# Reading a minibinder's interface with a phage nuclease domain

A proline sits in a target loop, just after a lysine and a serine, offering its small nonpolar ring to a partner. The target is Phage-Barnase-EndoU-ColicinE5/D-RelE like nuclease 3 domain-containing protein, or possibly one domain of it. The structures and binding outcomes here are computer predictions, not measurements.

Target sequence: MLMRPKRIISHEFESIFNGNIILDYDIEQKLNNKHKVYKEDLLDVISDPYLIVMRATQKSPINTSRITSSGIVYEILCESESNRVMFVVGRLFKDGNLFIITAYWANNSLAAFYYQESEALRNE

Starting binder: MEINEIIELMYEEYEELKSEDFDEAFVALRWILVFLIRNNPKFSEEDIEELDNLLDDDDEDEDSEEFFSKMQKMLDKFLKILKQ

Structure prediction before any mutation:
Amino acid sequence: MLMRPKRIISHEFESIFNGNIILDYDIEQKLNNKHKVYKEDLLDVISDPYLIVMRATQKSPINTSRITSSGIVYEILCESESNRVMFVVGRLFKDGNLFIITAYWANNSLAAFYYQESEALRNE
Amino acid sequence: MEINEIIELMYEEYEELKSEDFDEAFVALRWILVFLIRNNPKFSEEDIEELDNLLDDDDEDEDSEEFFSKMQKMLDKFLKILKQ
Repeated sequence: MLMRPKRIISHEFESIFNGNIILDYDIEQKLNNKHKVYKEDLLDVISDPYLIVMRATQKSPINTSRITSSGIVYEILCESESNRVMFVVGRLFKDGNLFIITAYWANNSLAAFYYQESEALRNE
Repeated sequence: MEINEIIELMYEEYEELKSEDFDEAFVALRWILVFLIRNNPKFSEEDIEELDNLLDDDDEDEDSEEFFSKMQKMLDKFLKILKQ
């Protein structure tokens, strides 16, 4: 019997997300140049049926949205078809569009988290 | 991979990040704390509530480094509990 708190809220995210991402030009250039993350990578990983999602904290140095806030910011772990895990930060609007704030390929610890948490879903 | 092996990997990588990339270290530490609480039965409901109170704190005057320091103290506490 597991009584652990539910800070992983993938179903909340999935109930709103419509599959569409918004990637502004300046953000796209930063991701390409600094993180080697390209739009096709984002489209690949965001189609992962086993997204692992937490709400972002405003205390995070990464979560500094400069956009008028009409949505919730989420931190997302997702896997590409080539088995690389990506960490994505985005603002999910009520219409279901996900505005990309930043993304980078996950370090080993976040990747391990992703596989541990997603394993139960994969084995249904 | 065993849970303890994952914890060791996460901790080693977090320690490397602390000196190289504060932003990534901050993210890693928060996810480590959540991972520990979700995956180890040694943590009581009080421990879980303590982490939840920390992570949900809305103190507008607290900056990222102050919050990071609080998370580091929580990690130290959790690691001691795991050694019991």

The binder has 84 residues and four helices. Every substitution is in the binder, and each mutant is made from and compared with the incumbent, the best design so far.

## Around the target's proline loop

Is predicted binding preserved with leucine in place of Phe26 and glutamine in place of Phe67? Phe26, in helix 2, lies along target Thr57, Lys59, Ser60 and Pro61, while Phe67, in helix 4, meets Lys59. No, it is reduced. Gln67 still meets Lys59, but Leu26 reaches only Pro61, and binder Arg30 loses its hydrogen bond to the target backbone. Thinner coverage of the loop may be responsible, though the substitutions are not separated here.

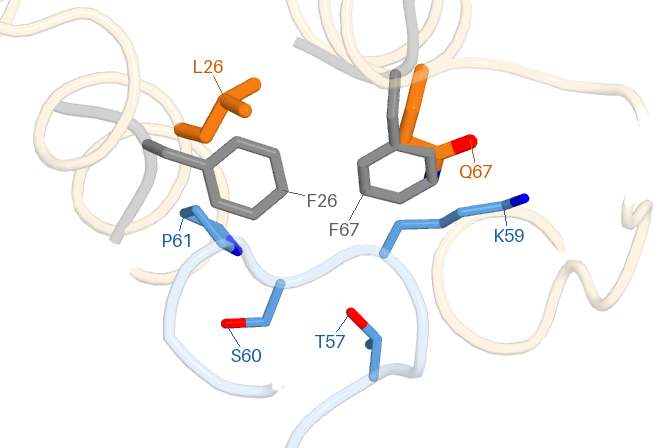
Leucine in place of Phe26 and glutamine in place of Phe67 near target Thr57, Lys59, Ser60 and Pro61, with old side chains gray, new ones orange and target residues blue. Only one of the repeated predictions is pictured each time, with dashes for its possible hydrogen bonds; the description keeps to bonds found in a majority of the models.

Is methionine in place of Phe26, the ring spanning that loop, predicted to be beneficial, detrimental or neutral? Strongly detrimental. The mutant has no reliably modelled position on the target. Methionine is hydrophobic too, but its flexible chain probably cannot replace a broad, rigid face.

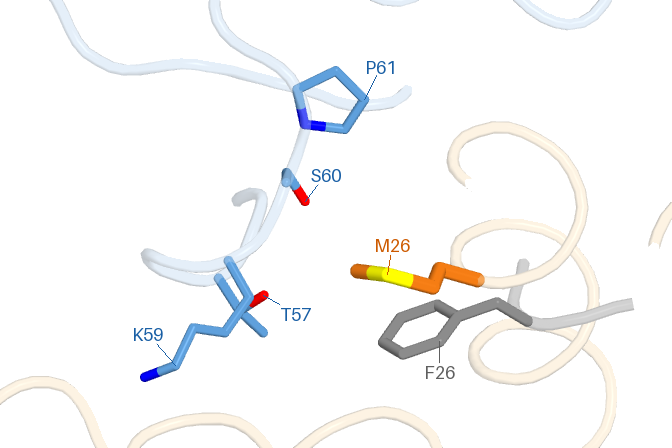
Methionine in place of Phe26, with target Thr57, Lys59, Ser60 and Pro61.

Is serine in place of Asp59, a binder loop residue that only grazes target Lys59, tolerated without loss of predicted affinity? Yes, and it even improves. The backbone of Ser59 hydrogen-bonds to the lysine, while binder Asp57 trades its backbone hydrogen bond with that residue for a salt bridge. The acidic loop may settle more comfortably around the lysine. This mutant becomes the incumbent.

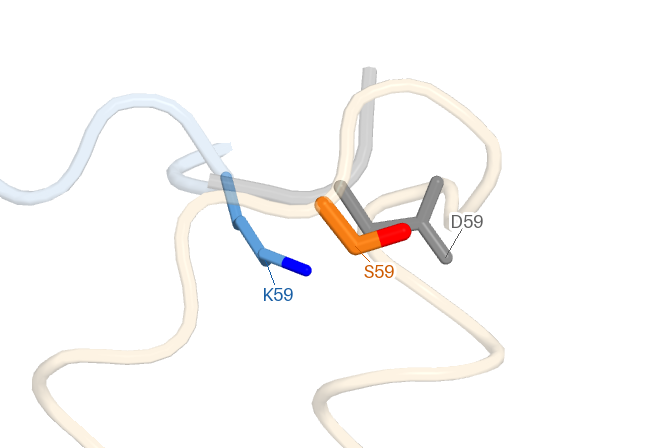
Serine in place of binder Asp59, beside target Lys59.

What is the predicted outcome of leucine in place of Phe26 alone, where the ring covers target Thr57 and Lys59 through Pro61? A large reduction. No dependable bound arrangement emerges. Like methionine, leucine keeps the hydrophobicity without the flat shape, which suggests that shape matters here.

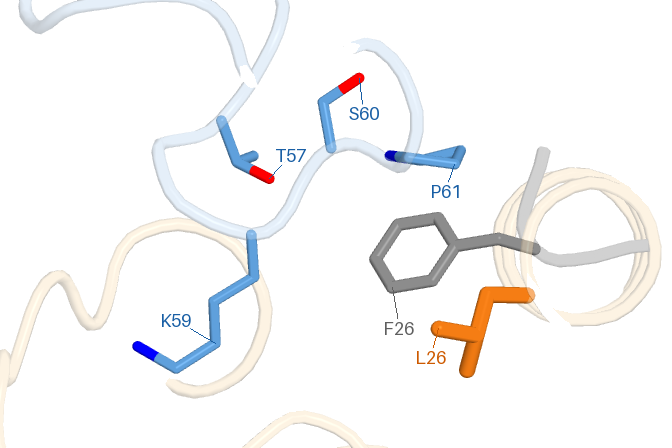
Leucine in place of Phe26, with target Thr57, Lys59, Ser60 and Pro61.

## The target's N terminus and helical face

Is predicted binding preserved with isoleucine in place of Glu45, a helix 3 residue touching target Met1? No, it falls sharply. Ile45 finds no lasting partner on the target. A hydrophobic group may be poorly suited to this outlying position, but one lost contact hardly explains so large a drop.

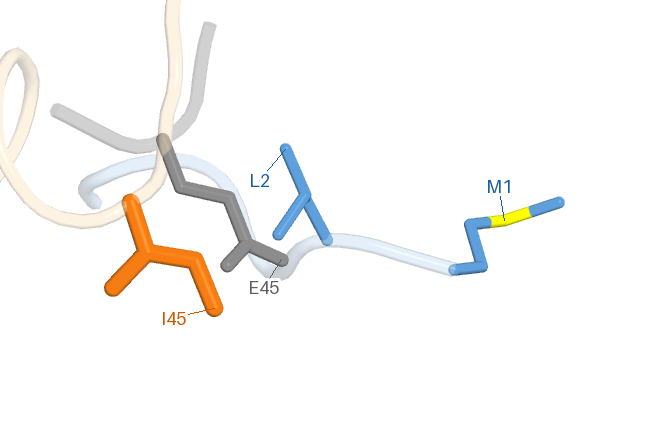
Isoleucine in place of Glu45, near target Met1 and Leu2.

Is methionine in place of Phe26, together with alanine in place of Phe35, predicted to be beneficial, detrimental or neutral? Both rings belong to helix 2, with Phe26 on the proline loop and Phe35 against Phe113 and Gln116 of a target helix. The pair is strongly detrimental. Met26 retains only Pro61, and Ala35 only Phe113. Both probably cover too little surface, but Met26 already fares badly alone, so the cost of Ala35 is unknown.

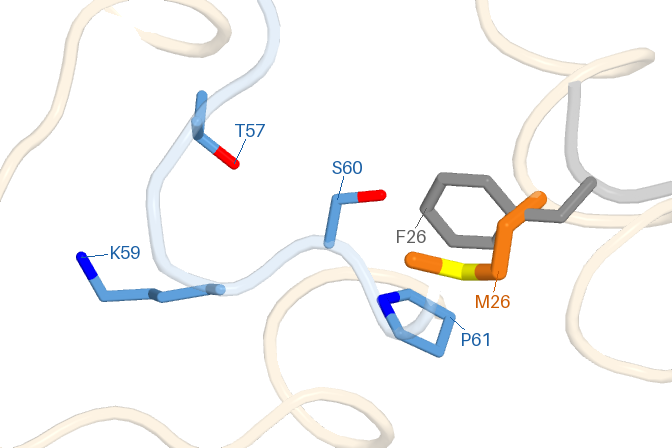
Methionine in place of Phe26, with target Thr57, Lys59, Ser60 and Pro61.

Is alanine in place of Glu13 tolerated without loss of predicted affinity? This helix 1 glutamate rests against target Asn107 and Asn108, hydrogen-bonding to the backbone of Asn108 and Ser109 and to the Ser109 side chain. No, much of it is lost, and the mutant cannot be placed on the target with confidence. A carboxylate suits the exposed backbone amides at the start of a helix, and alanine presumably leaves them without a partner.

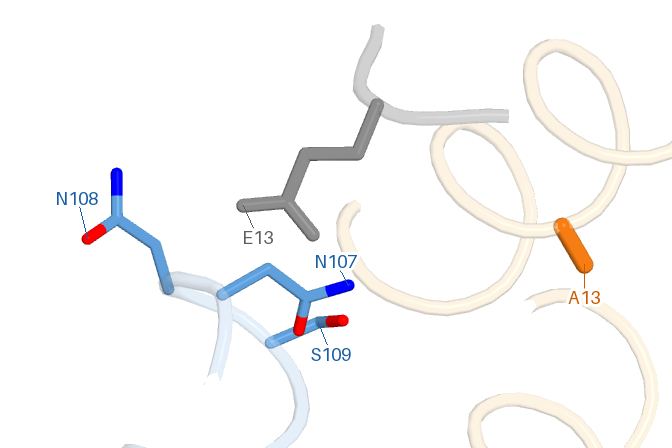
Alanine in place of Glu13, laid onto the earlier design's pose, with target Asn107, Asn108 and Ser109.

What is the predicted outcome of phenylalanine in place of Glu45 and glutamate in place of Asp57? Glu45 touches target Met1, and Asp57, in the binder loop, forms a salt bridge with target Lys59. The result is a large reduction. Phe45 meets target Met3, Glu57 merely brushes target Gln58, and binder Glu62 also loses its salt bridge to Lys59. The disrupted charge pairs or another hydrophobic residue at position 45 could be to blame.

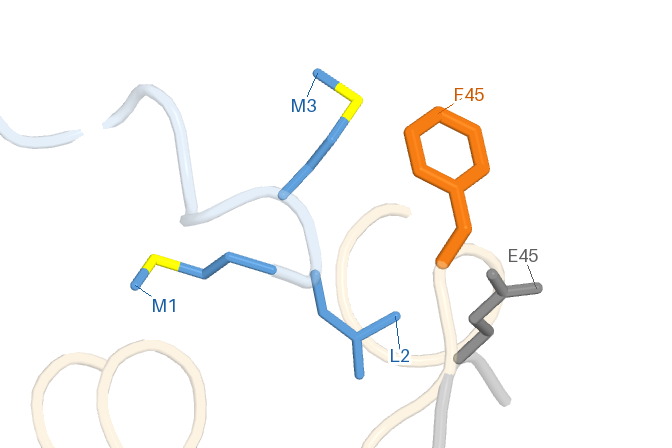
Phenylalanine in place of Glu45, near target Met1, Leu2 and Met3.

## The target's strands and their rim

Is predicted binding preserved with lysine in place of Glu24, which leans from helix 2 onto Tyr104 in a target strand? Preserved and improved. Lys24 stays against the tyrosine, and binder Arg38 gains a contact with target Pro5. Lysine's long chain and positive charge can suit an aromatic ring, although the contacts do not establish the reason. This mutant becomes the incumbent, carrying Ser59 and Lys24.

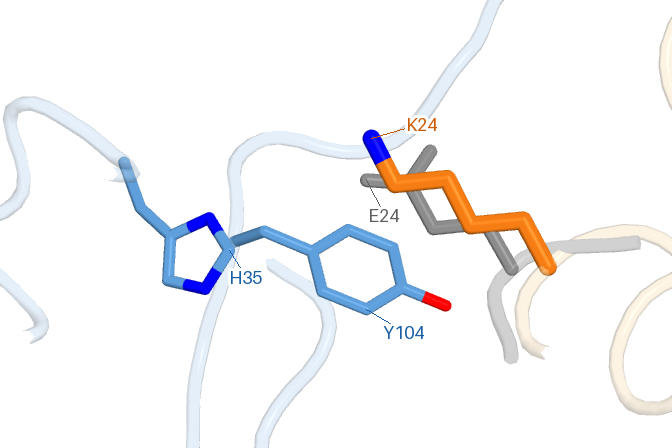
Lysine in place of Glu24, with target His35 and Tyr104.

Is lysine in place of Arg30 predicted to be beneficial, detrimental or neutral? This helix 2 arginine forms a salt bridge with target Glu75, hydrogen-bonds to the backbone of Arg55, touches Thr57 and lies near the like charge of Arg7. The change is detrimental. Lys30 keeps the bridge and the hydrogen bond and adds target Met54, but binder Phe26 loses Thr57 and binder Arg38 loses a hydrogen bond to the Pro5 backbone. Arginine's broader head may hold the helix in better register.

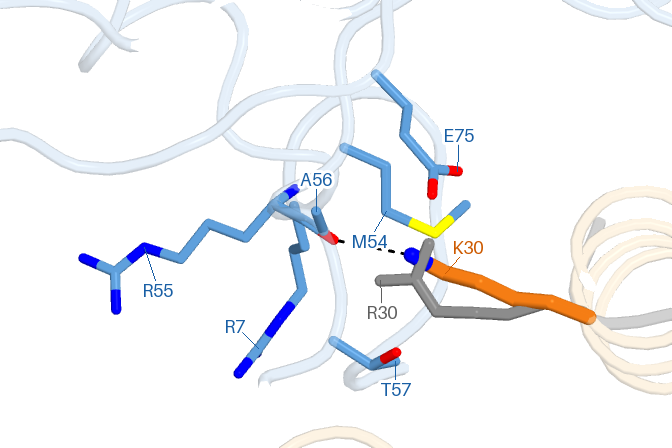
Lysine in place of Arg30, with target Arg7, Met54, Arg55, Thr57 and Glu75.

Is aspartate in place of Glu45, which has no consistent target contact in this incumbent, tolerated without loss of predicted affinity? Yes, with affinity essentially unchanged. Asp45 likewise has no regular partner, and binder Arg38 loses its contact with target Pro5. Set beside the hydrophobic replacements, this suggests that charge or polarity matters more here than length. The incumbent keeps Glu45.

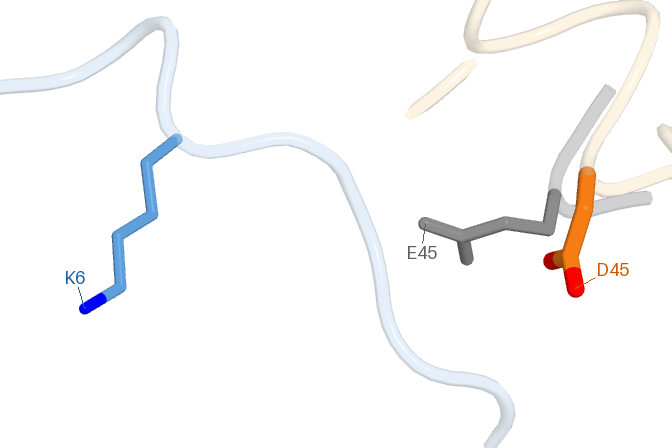
Aspartate in place of Glu45, near target Lys6.

## Binder helices 1 and 2

What is the predicted outcome of valine in place of Leu9 and lysine in place of Glu13? Both helix 1 residues lie against target Asn108 and Ser109, where Glu13 also makes its hydrogen bonds. The result is a large reduction. Val9 keeps both neighbors, whereas Lys13 only touches target Asn107 and forms none of those bonds. Lysine cannot accept hydrogen bonds from backbone amides, making it the likelier cause, though valine is not tested alone.

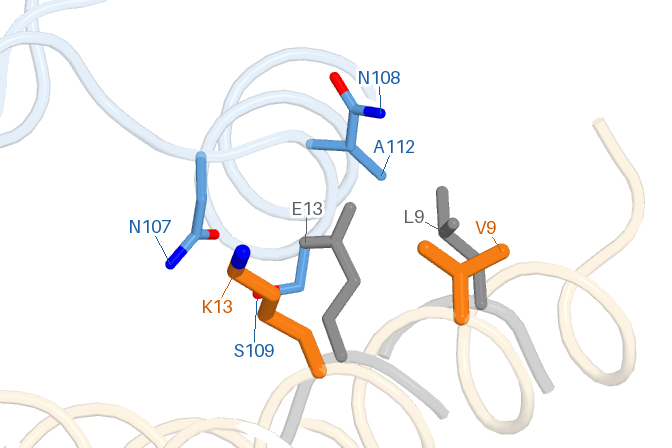
Valine in place of Leu9 and lysine in place of Glu13, with target Asn107, Asn108, Ser109 and Ala112.

Is predicted binding preserved with glycine in place of Arg30 and glutamate in place of Asp56? Arg30 engages target Glu75, Thr57 and the Arg55 backbone, while Asp56, in helix 3, pairs with target Arg7. No, it is reduced. Gly30 has no persistent target contact, although Glu56 forms salt bridges with both Arg7 and Arg55. The extra bridge may not make up for the missing arginine and glycine's weak helix preference, but the effects cannot be separated.

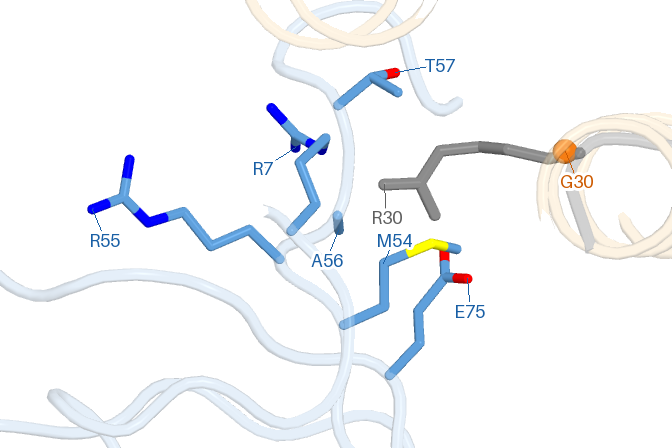
Glycine in place of Arg30, with target Arg7, Met54, Arg55, Thr57 and Glu75.

Is valine in place of Leu17, a helix 1 residue just within reach of target Asn107, predicted to be beneficial, detrimental or neutral? Strongly detrimental. Val17 makes no sustained target contact, and binder Ile3 loses target Gln116. These small changes do not account for the drop. Valine, being shorter and less suited to helices, may disturb how helix 1 sits in the binder.

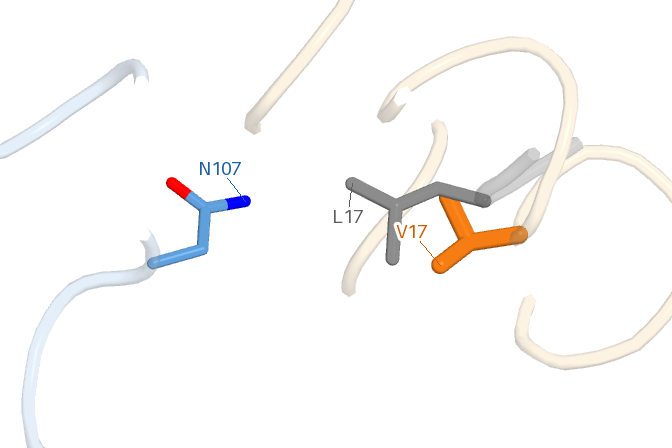
Valine in place of Leu17, near target Asn107.

Are phenylalanine in place of Trp31 and histidine in place of Asn39, both in helix 2, tolerated without loss of predicted affinity? Trp31 nestles among target Ile52, Met54, Glu75, Leu77, Phe87, Leu110 and Phe113 and hydrogen-bonds to Glu75, while Asn39 hydrogen-bonds to target Glu117. Yes, and it even improves. Phe31 gives up Ile52 and Glu75 but keeps the rest, and His39 retains the Glu117 bond while adding target Gln116. The smaller ring may fit this hydrophobic pocket better, or histidine may improve the rim; neither can be credited alone. Both join Ser59 and Lys24 in the new incumbent.

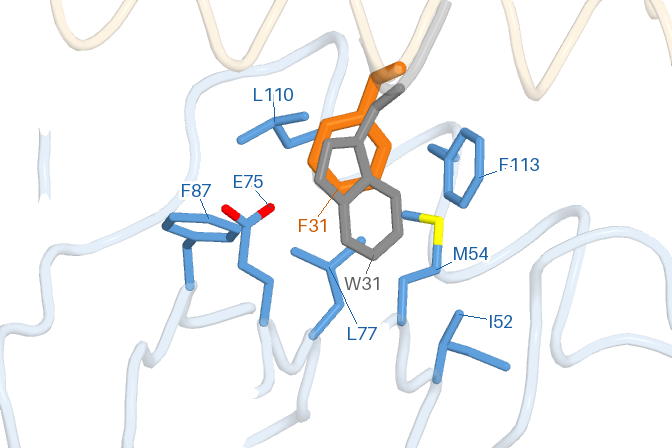
Phenylalanine in place of Trp31, with target Ile52, Met54, Glu75, Leu77, Phe87, Leu110 and Phe113.

What is the predicted outcome of leucine in place of Met10, which rests on target Ser109 from helix 1? A reduction. Leu10 touches the same serine, so the contacts offer no explanation. Methionine's unbranched chain may simply fit better.

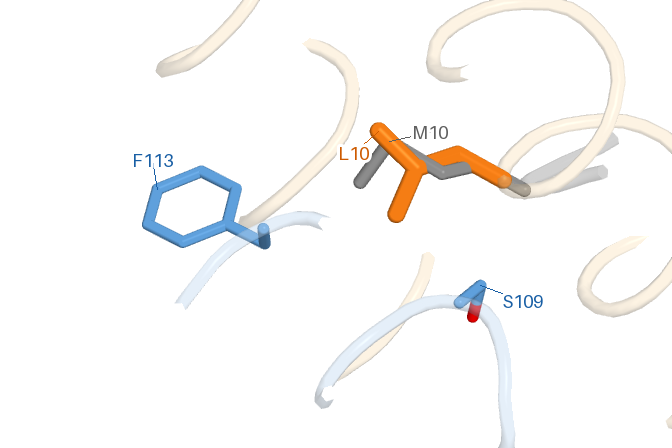
Leucine in place of Met10, with target Ser109 and Phe113.

## What the target wants

The best design carries Lys24, Phe31, His39 and Ser59. It is predicted to bind far better than the starting design, and its interface is confidently modelled.

Final binder: MEINEIIELMYEEYEELKSEDFDKAFVALRFILVFLIRHNPKFSEEDIEELDNLLDDDSEDEDSEEFFSKMQKMLDKFLKILKQ

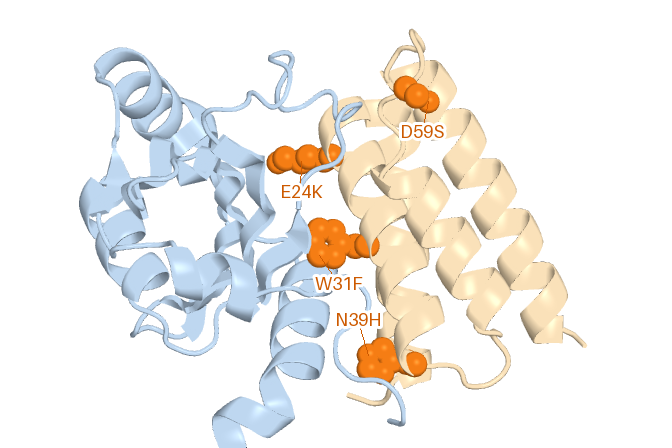
The final complex, with the target pale blue, the binder pale orange and side chains that differ from the start as orange spheres.

The predictions favor an interface built around binder helix 2. It needs phenylalanine at position 26 against the target's Pro61 loop, and arginine at 30 for target Glu75 and the Arg55 backbone. Phenylalanine at 31 fills the hydrophobic pocket, in combination with histidine at 39 beside target Gln116 and Glu117. Lysine at 24 is preferred to glutamate against target Tyr104.

In helix 1, the predictions favor glutamate at 13 for the hydrogen bonds around target Ser109, supported by Met10 and Leu17. Serine is preferred at 59 in the binder loop, although its direct contact does not persist in the final model. Binder Phe35 against target Phe113, Arg38 paired with Glu117, and Asp52 and Asp56 paired with Arg7 also remain in the interface, but none is tested alone.

The changes to avoid, on these predictions, are aliphatic replacements for Phe26, loss of the carboxylate at 13 and hydrophobic residues at 45, where either acid serves. Even conservative swaps at 10, 17 and 30 carry a predicted cost.